Mutating a nanobody against a Saprospiraceae protein

The target is a protein annotated as viral A-type inclusion protein, from a Saprospiraceae bacterium: MRITLFLLISFFCSCNEKQKAAEPAQNPLYEEVMAIHDQVMPEMTTIHNLKKDLKALEKPETKDIILAQVKGLNDADEAMMTWMAAFKVPEDKTQEEAYLLLEKEKIKQVSDLMYASMESAKKMIDSLQIQNK

The starting binder is a 123-residue nanobody (VHH): QVQLQESGGGLVQAGDSLRLSCAASGRPFRFFTMGWFRQAPGKEREFVAASSWGTNYADSVKGRFTISRNNAKNTVYLQMNSLKPEDTAVYYCVAGQIAAAGFVSPPSEYDYWGQGTQVTVSS

Backbone model:
């Protein structure tokens, strides 16, 4: 007498595919890079407002000085946008540390550029507001 | 290169609350403006909220909806309180190039769209 055996072959759908990518948040060097980025990113709003304030103070006799300050702020903003657009951790893990060390230096330079541009613009605004009184 | 997955939609009564979630994969979440649009049947897509390094809301949802984000988990949330039948729509998670805080952008500025989650608010 033959018995028909139906095996339910549940795939093992290797339930490991929803594995999280090797967690960038757990790599200390990745976290160092992102800490620099995250600390300066709120200043993107400051840069926007400084450009607005400079343009509101423009007069014919200060136009060139204001345009130079606005350019410095634009260059800083663009440096951050360019860095974010290019940032991609290599899939090859043997290259990850060297990449992140390089990117840490780059984001430091971007951060320094952003703070320098904001300090210069704030100083110019203060000077122009004294003159306009 | 960014994939967005919404969750948390459903059927609720007017006055109820609902929280939508959106998980992103691919590039670092903190590099994007994340947001929500919605589309009611027969209507155009409507901006709801956006989060970058600040937040912005459509006037129709200010004070009732709150967008928040967890950059470490690559997740954005929309807490929807005091829901009205007019909030009935498909809600889309969106991601676009980061911009200065608080700016509303047209739909064409968002490169990545989720599949949408239905929210239905009955009277």
């Amino acid at each position: 007498m033959r018995i028909t055996l139906f095996l339910l072959i549940s795939f093992f759908c290797s339930c490991n595919e929803k594995q999280k990518a090797a967690e960038p948040a757990q790599n200390p060097l990745y976290e160092e890079v992102m800490a620099i980025h995250d600390q300066v990113m709120p200043e993107m709003t400051t840069i926007h407002n400084l450009k607005k304030d400079l343009k509101a103070l423009e007069k014919p006799e200060t136009k060139d000085i204001i345009l130079a300050q606005v350019k410095g702020l634009n260059d800083a903003d663009e440096a951050m946008m360019t860095w974010m657009a290019a940032f991609k951790v290599p899939e090859d893990k043997t290259q990850e540390e060297a990449y992140l060390l390089l990117e840490k230096e780059k984001i430091k330079q971007v951060s320094d550029l952003m703070y320098a541009s904001m300090e210069s613009a704030k100083k110019m605004i203060d000077s122009l507001q004294i003159q306009n009184k | 290169q960014v994939q967005l997955q919404e969750s948390g939609g459903g059927l609720v009564q007017a006055g109820d609350s609902l929280r939508l979630s959106c998980a992103a994969s691919g590039r670092p979440f903190r590099f994007f403006t994340m947001g929500w649009f919605r589309q009611a049947p027969g209507k155009e897509r409507e901006f709801v909220a956006a989060s970058s390094w600040g937040t912005n809301y459509a006037d129709s949802v200010k004070g009732r909806f709150t967008i928040s984000r967890n950059n470490a988990k690559n997740t954005v949330y929309l807490q929807m309180n005091s829901l009205k039948p007019e909030d009935t729509a498909v809600y889309y998670c969106v991601a676009g190039q980061i911009a200065a805080a608080g700016f509303v952008s047209p739909p064409s500025e968002y490169d990545y769209w989720g599949q949408g989650t239905q929210v239905t608010v009955s009277s």

The site is mostly helical and rich in methionine. From the binder's CDR1, F31 sits against target M34, H37, W83, M84 and the loop residue F87, while R30 forms a salt bridge with target D38. W53 in CDR2 covers target M41 and P42, and CDR3 reaches target M41, H48, M81 and M84. Numbering runs sequentially along each chain, with no antibody scheme. All structures and binding changes here come from computer prediction, with nothing measured in the lab. Each mutant is built on and compared with the incumbent, the best design so far.

The R30->W mutant is predicted to bind more weakly than the incumbent. Besides pairing with D38, the arginine lies along target M34 and H37. Tryptophan offers bulk but no charge, and no reliable pose emerges, which suggests that greasy surface cannot replace the ion pair.

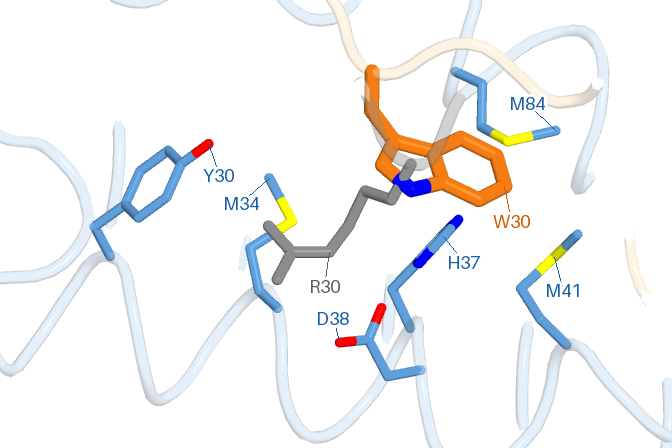
R30->W near target M34, H37 and D38, with the old side chain gray, the new one orange and target residues blue. Only one of the repeated predictions is pictured each time, with dashes for its possible hydrogen bonds; a bond that most other predictions lack is treated as absent in the text.

Once G102->P is introduced, predicted binding is about the same. This CDR3 glycine has no stable contact, whereas the proline ring rests on target H48. The extra contact brings no clear benefit, so the incumbent stays.

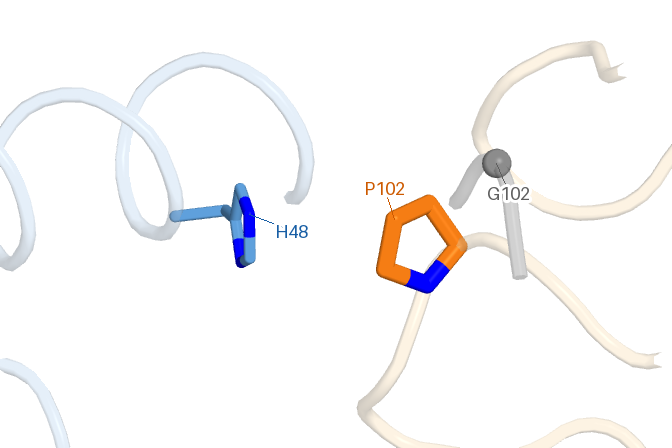
G102->P beside target H48.

For W53->L, the affinity forecast is a decline. The broad indole spans target M41 and P42, and with leucine the complex is no longer placed with confidence. Leucine is hydrophobic too, but probably too small to cover this patch.

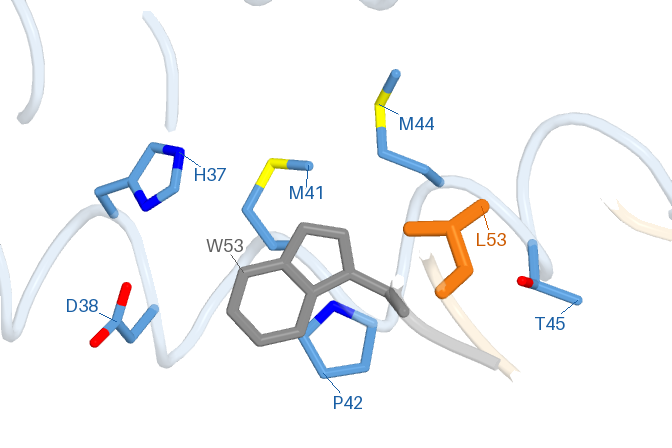
W53->L with target M41, P42, M44 and T45.

F31->H yields a looser binder in the prediction. Histidine keeps a flat ring but brings polar nitrogens into the largely nonpolar pocket around target M34, W83, M84 and F87. That mismatch may be why the pose becomes uncertain.

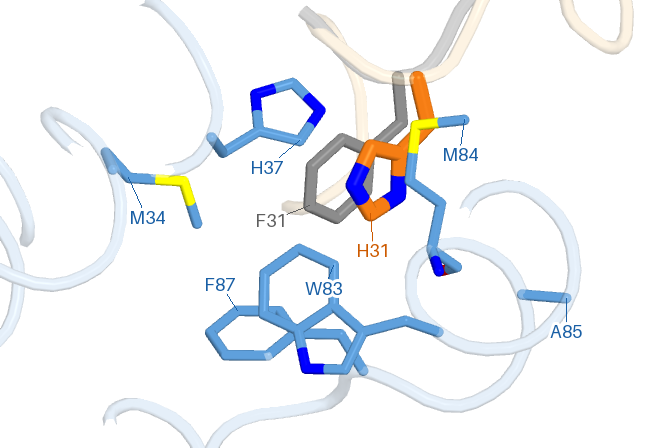
F31->H among target M34, H37, W83, M84 and F87.

The F31->Y mutant is expected to show weaker binding. Only a hydroxyl is added, yet no dependable pose remains. The pocket may lack either room or a hydrogen-bond partner for it.

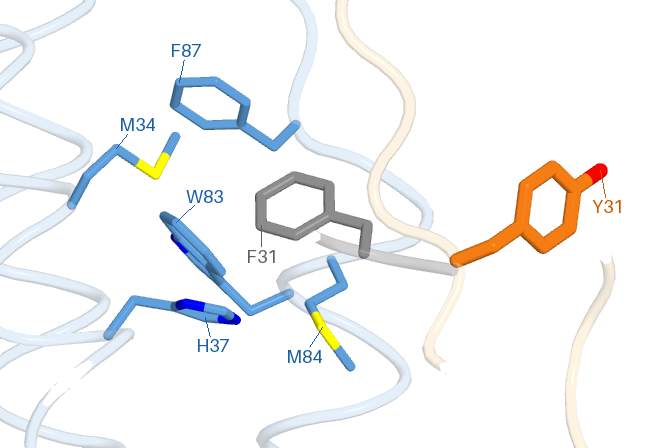
F31->Y among target M34, H37, W83, M84 and F87.

With R30->Q/F31->M/A100->S, the nanobody becomes a weaker binder in the model. The charge facing D38 goes, the pocket's ring becomes a flexible chain, and the CDR3 alanine against target H48 turns polar. The pose is unresolved, and the blame cannot be divided.

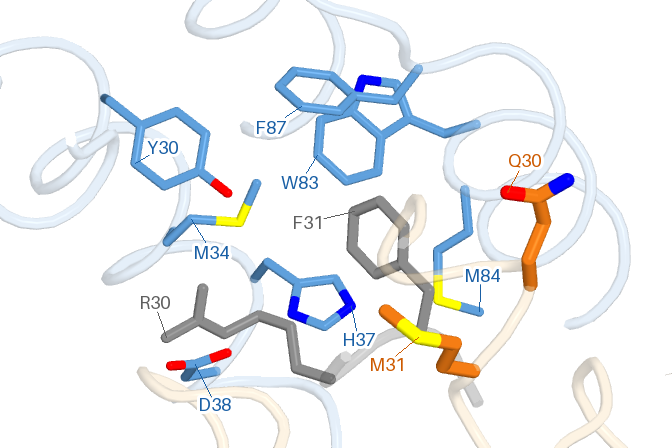
R30->Q and F31->M with target M34, D38, W83 and F87.

Predicted affinity drops for R30->E/F31->Y/I98->V. Glutamate would put like charges together at D38, and valine shortens the CDR3 side chain lying on target M41, M81 and M84. No trustworthy pose appears, though the tyrosine has that effect even alone.

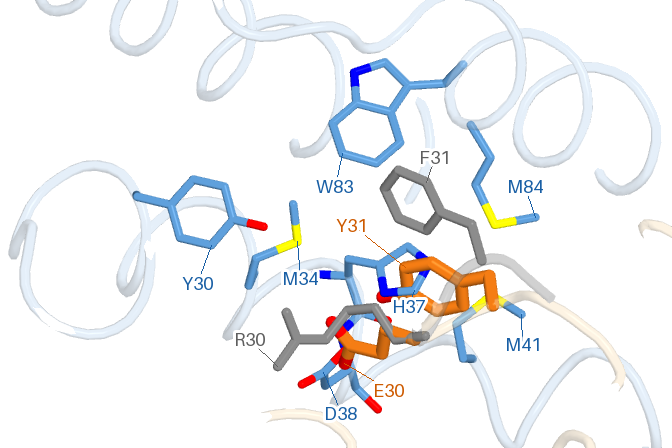
R30->E and F31->Y with target M34, D38, W83 and M84.

F31->Y/Q97->R/F103->Y gives a binder computed to hold more loosely. In CDR3, Q97 leans on target M81 and F103 has no regular partner. The complex is again uncertain, and with Y31 present we learn little about the other mutations.

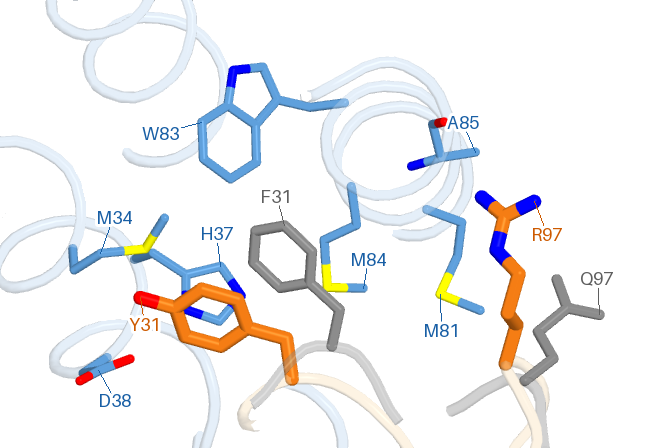
F31->Y and Q97->R with target M34, W83, M84 and M81.

The A99->S/G102->P/P107->E mutant is predicted to bind more strongly, and it becomes the incumbent. None of the three CDR3 residues being replaced holds a steady contact. Now S99 grazes target M81, P102 rests on H48, and E107 stays clear of the target. Binder W53 also reaches H48, while R27 loses a hydrogen bond to the target's M84 backbone and R30 leaves H37. Since proline alone makes little difference, the gain seems to need at least one of the other mutations, perhaps through a change in loop shape.

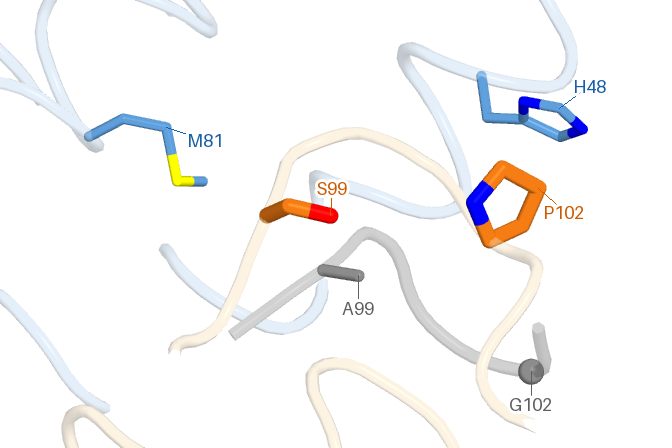
A99->S and G102->P with target M81 and H48.

Once G26->T/F31->Y is introduced, predicted binding is far weaker. G26 in CDR1 has no lasting target contact, and the mutant has no convincing pose. The improved CDR3 apparently cannot make up for tyrosine in the pocket, although threonine may add its own cost.

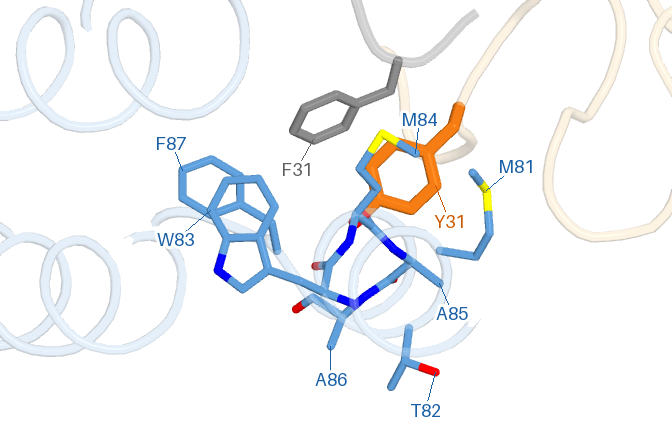
F31->Y with target W83, M84 and F87.

The affinity outlook for G26->N/F31->L is a decline. Position 26 remains out of contact. Leucine keeps a pose and still meets target M34, H37, M84 and F87, but misses W83. A nonpolar substitute can evidently sit here, plausibly filling the pocket less completely than phenylalanine.

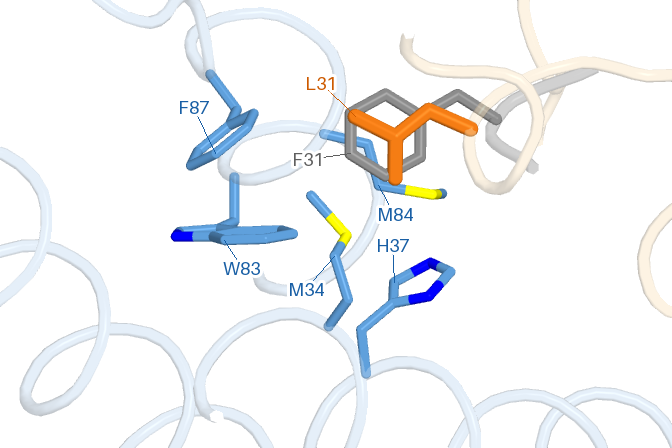
F31->L among target M34, H37, W83, M84 and F87.

R30->K yields a much looser binder by prediction. Lysine keeps the positive charge, yet the model cannot settle on a pose. Arginine's longer reach and flat guanidinium, which can donate several hydrogen bonds, probably matter for engaging D38 while lying on M34.

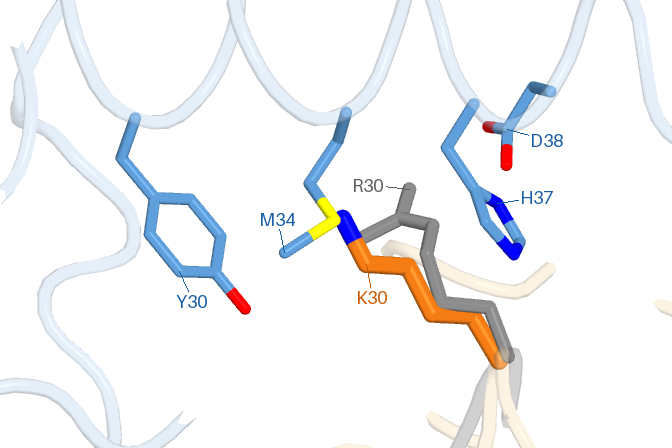
R30->K near target M34 and D38.

The P28->N mutant is expected to bind more strongly and takes over as incumbent. This CDR1 proline, initially against target F87, has no consistent contact by now. Asparagine brushes target Y30 and F87, while binder W53 loses its contact with M41. Such light touches hardly explain the gain, but a polar amide or a freer backbone may suit the pocket's rim.

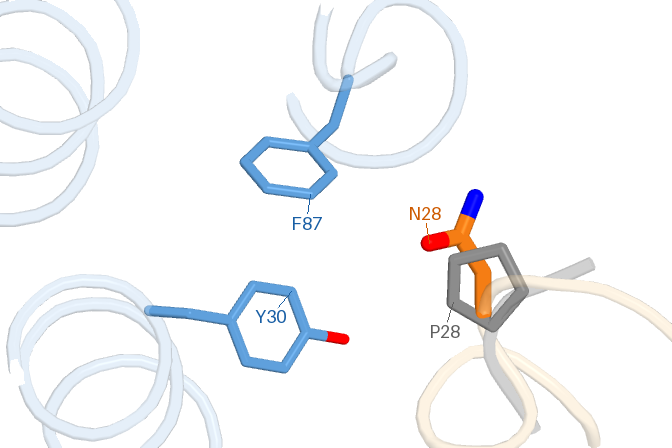
P28->N beside target Y30 and F87.

With N28->I/F31->D, the nanobody is modelled as a far weaker binder. The rim amide becomes hydrophobic and the pocket's ring becomes a carboxylate, leaving no credible pose. Burying a charge is the likelier problem, though the mutations are not separated.

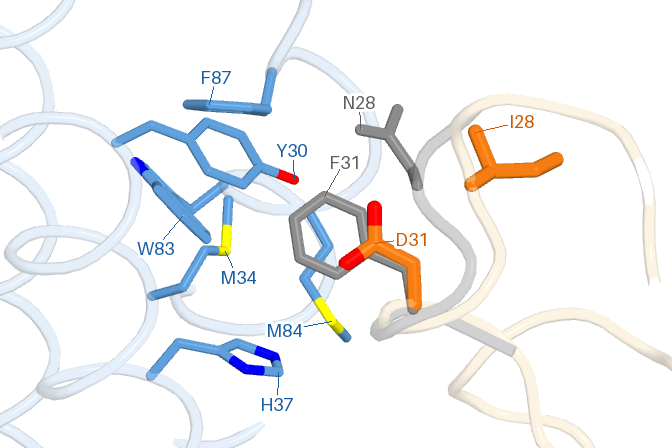
N28->I and F31->D with target Y30, M34, W83 and F87.

Predicted affinity falls steeply for R27->K/I98->D. In the incumbent, R27 in CDR1 forms a salt bridge with target E91, and I98 nestles against M41 and M84. Lysine only skims E91, and aspartate leaves those methionines for a faint contact with M81. The pose shifts, with W53 giving up target T45 and H48 and regaining M41. A charge on this greasy surface and the lost ion pair could both contribute.

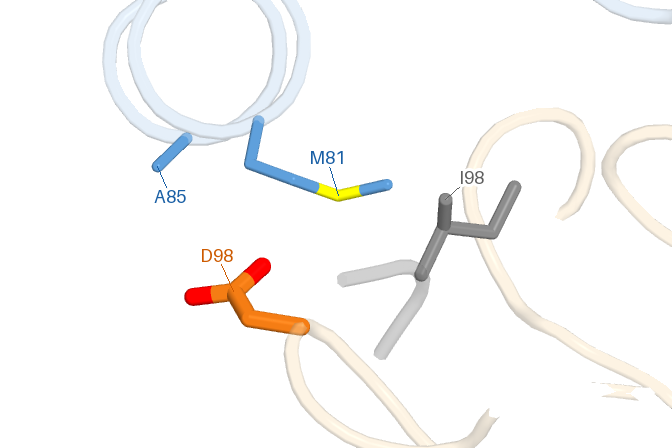
I98->D with target M81 and A85.

F31->S/S99->V produces a binder expected to be much looser, with no reliable pose. Serine would leave the pocket mostly empty, which could be enough to explain it. Whether valine suits position 99, where serine lightly meets target M44 and M81, remains open.

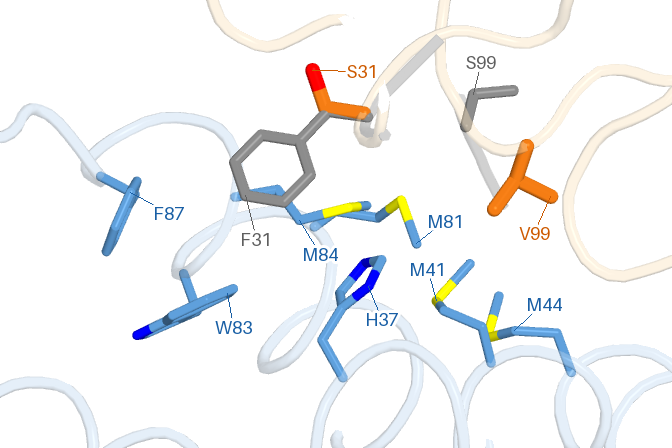
F31->S and S99->V with target M44, M81, W83 and F87.

The S108->D mutant is predicted to bind more weakly. Neither residue at this CDR3 position has a persistent target contact, and binder W53 even recovers M41. The contacts do not explain the decline.

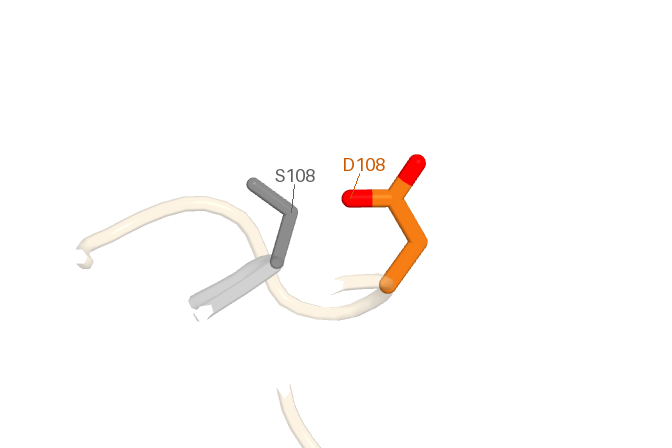
S108->D, with no target residue near enough to draw.

Once G54->S/F103->D is introduced, predicted binding tightens, giving a new incumbent. S54, next to W53 in CDR2, just reaches target T45, where glycine has no steady contact. Position 103 stays off the target with either residue. Serine may steady CDR2, or trading phenylalanine for a charge may benefit CDR3, but neither is tested alone.

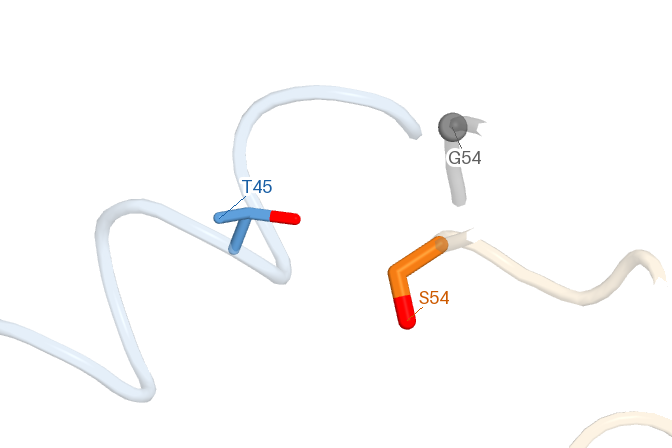
G54->S beside target T45.

That last mutant is the best overall, carrying P28->N/G54->S/A99->S/G102->P/F103->D/P107->E: QVQLQESGGGLVQAGDSLRLSCAASGRNFRFFTMGWFRQAPGKEREFVAASSWSTNYADSVKGRFTISRNNAKNTVYLQMNSLKPEDTAVYYCVAGQISAAPDVSPESEYDYWGQGTQVTVSS

It is predicted to bind far better than the start, with a confidently modelled interface. N28 now hydrogen-bonds to the target's F87 backbone, and W53 spreads across target M41, M44, T45 and H48.

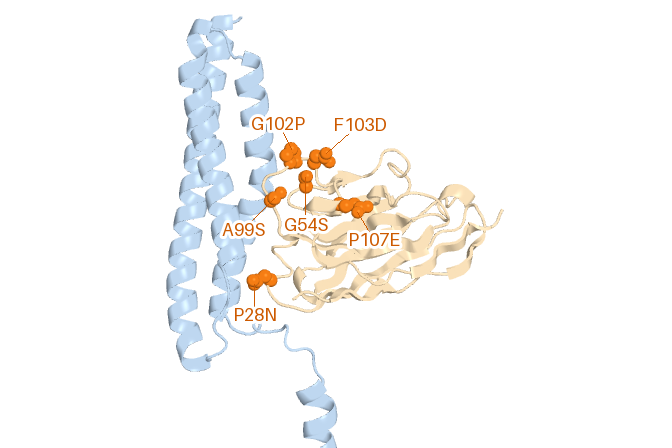
The final complex, with the target pale blue, the binder pale orange and side chains that differ from the start as orange spheres.

For this target, the predictions favor phenylalanine at binder position 31 in the M34/H37/W83/M84/F87 pocket, arginine at 30 against D38, and a broad tryptophan at 53 along the helix from M41 to H48. They also support keeping a nonpolar isoleucine at 98 on M41, M81 and M84, though it is only ever changed alongside other residues. Gains come around that core, from asparagine at 28 near F87 and from the grouped CDR2 and CDR3 mutations, including proline at 102 on H48. The predictions disfavor polar or smaller residues at 31, leucine at 53, charge on the methionine patch and aspartate at 108. Even the conservative-looking F31->Y and R30->K are best avoided.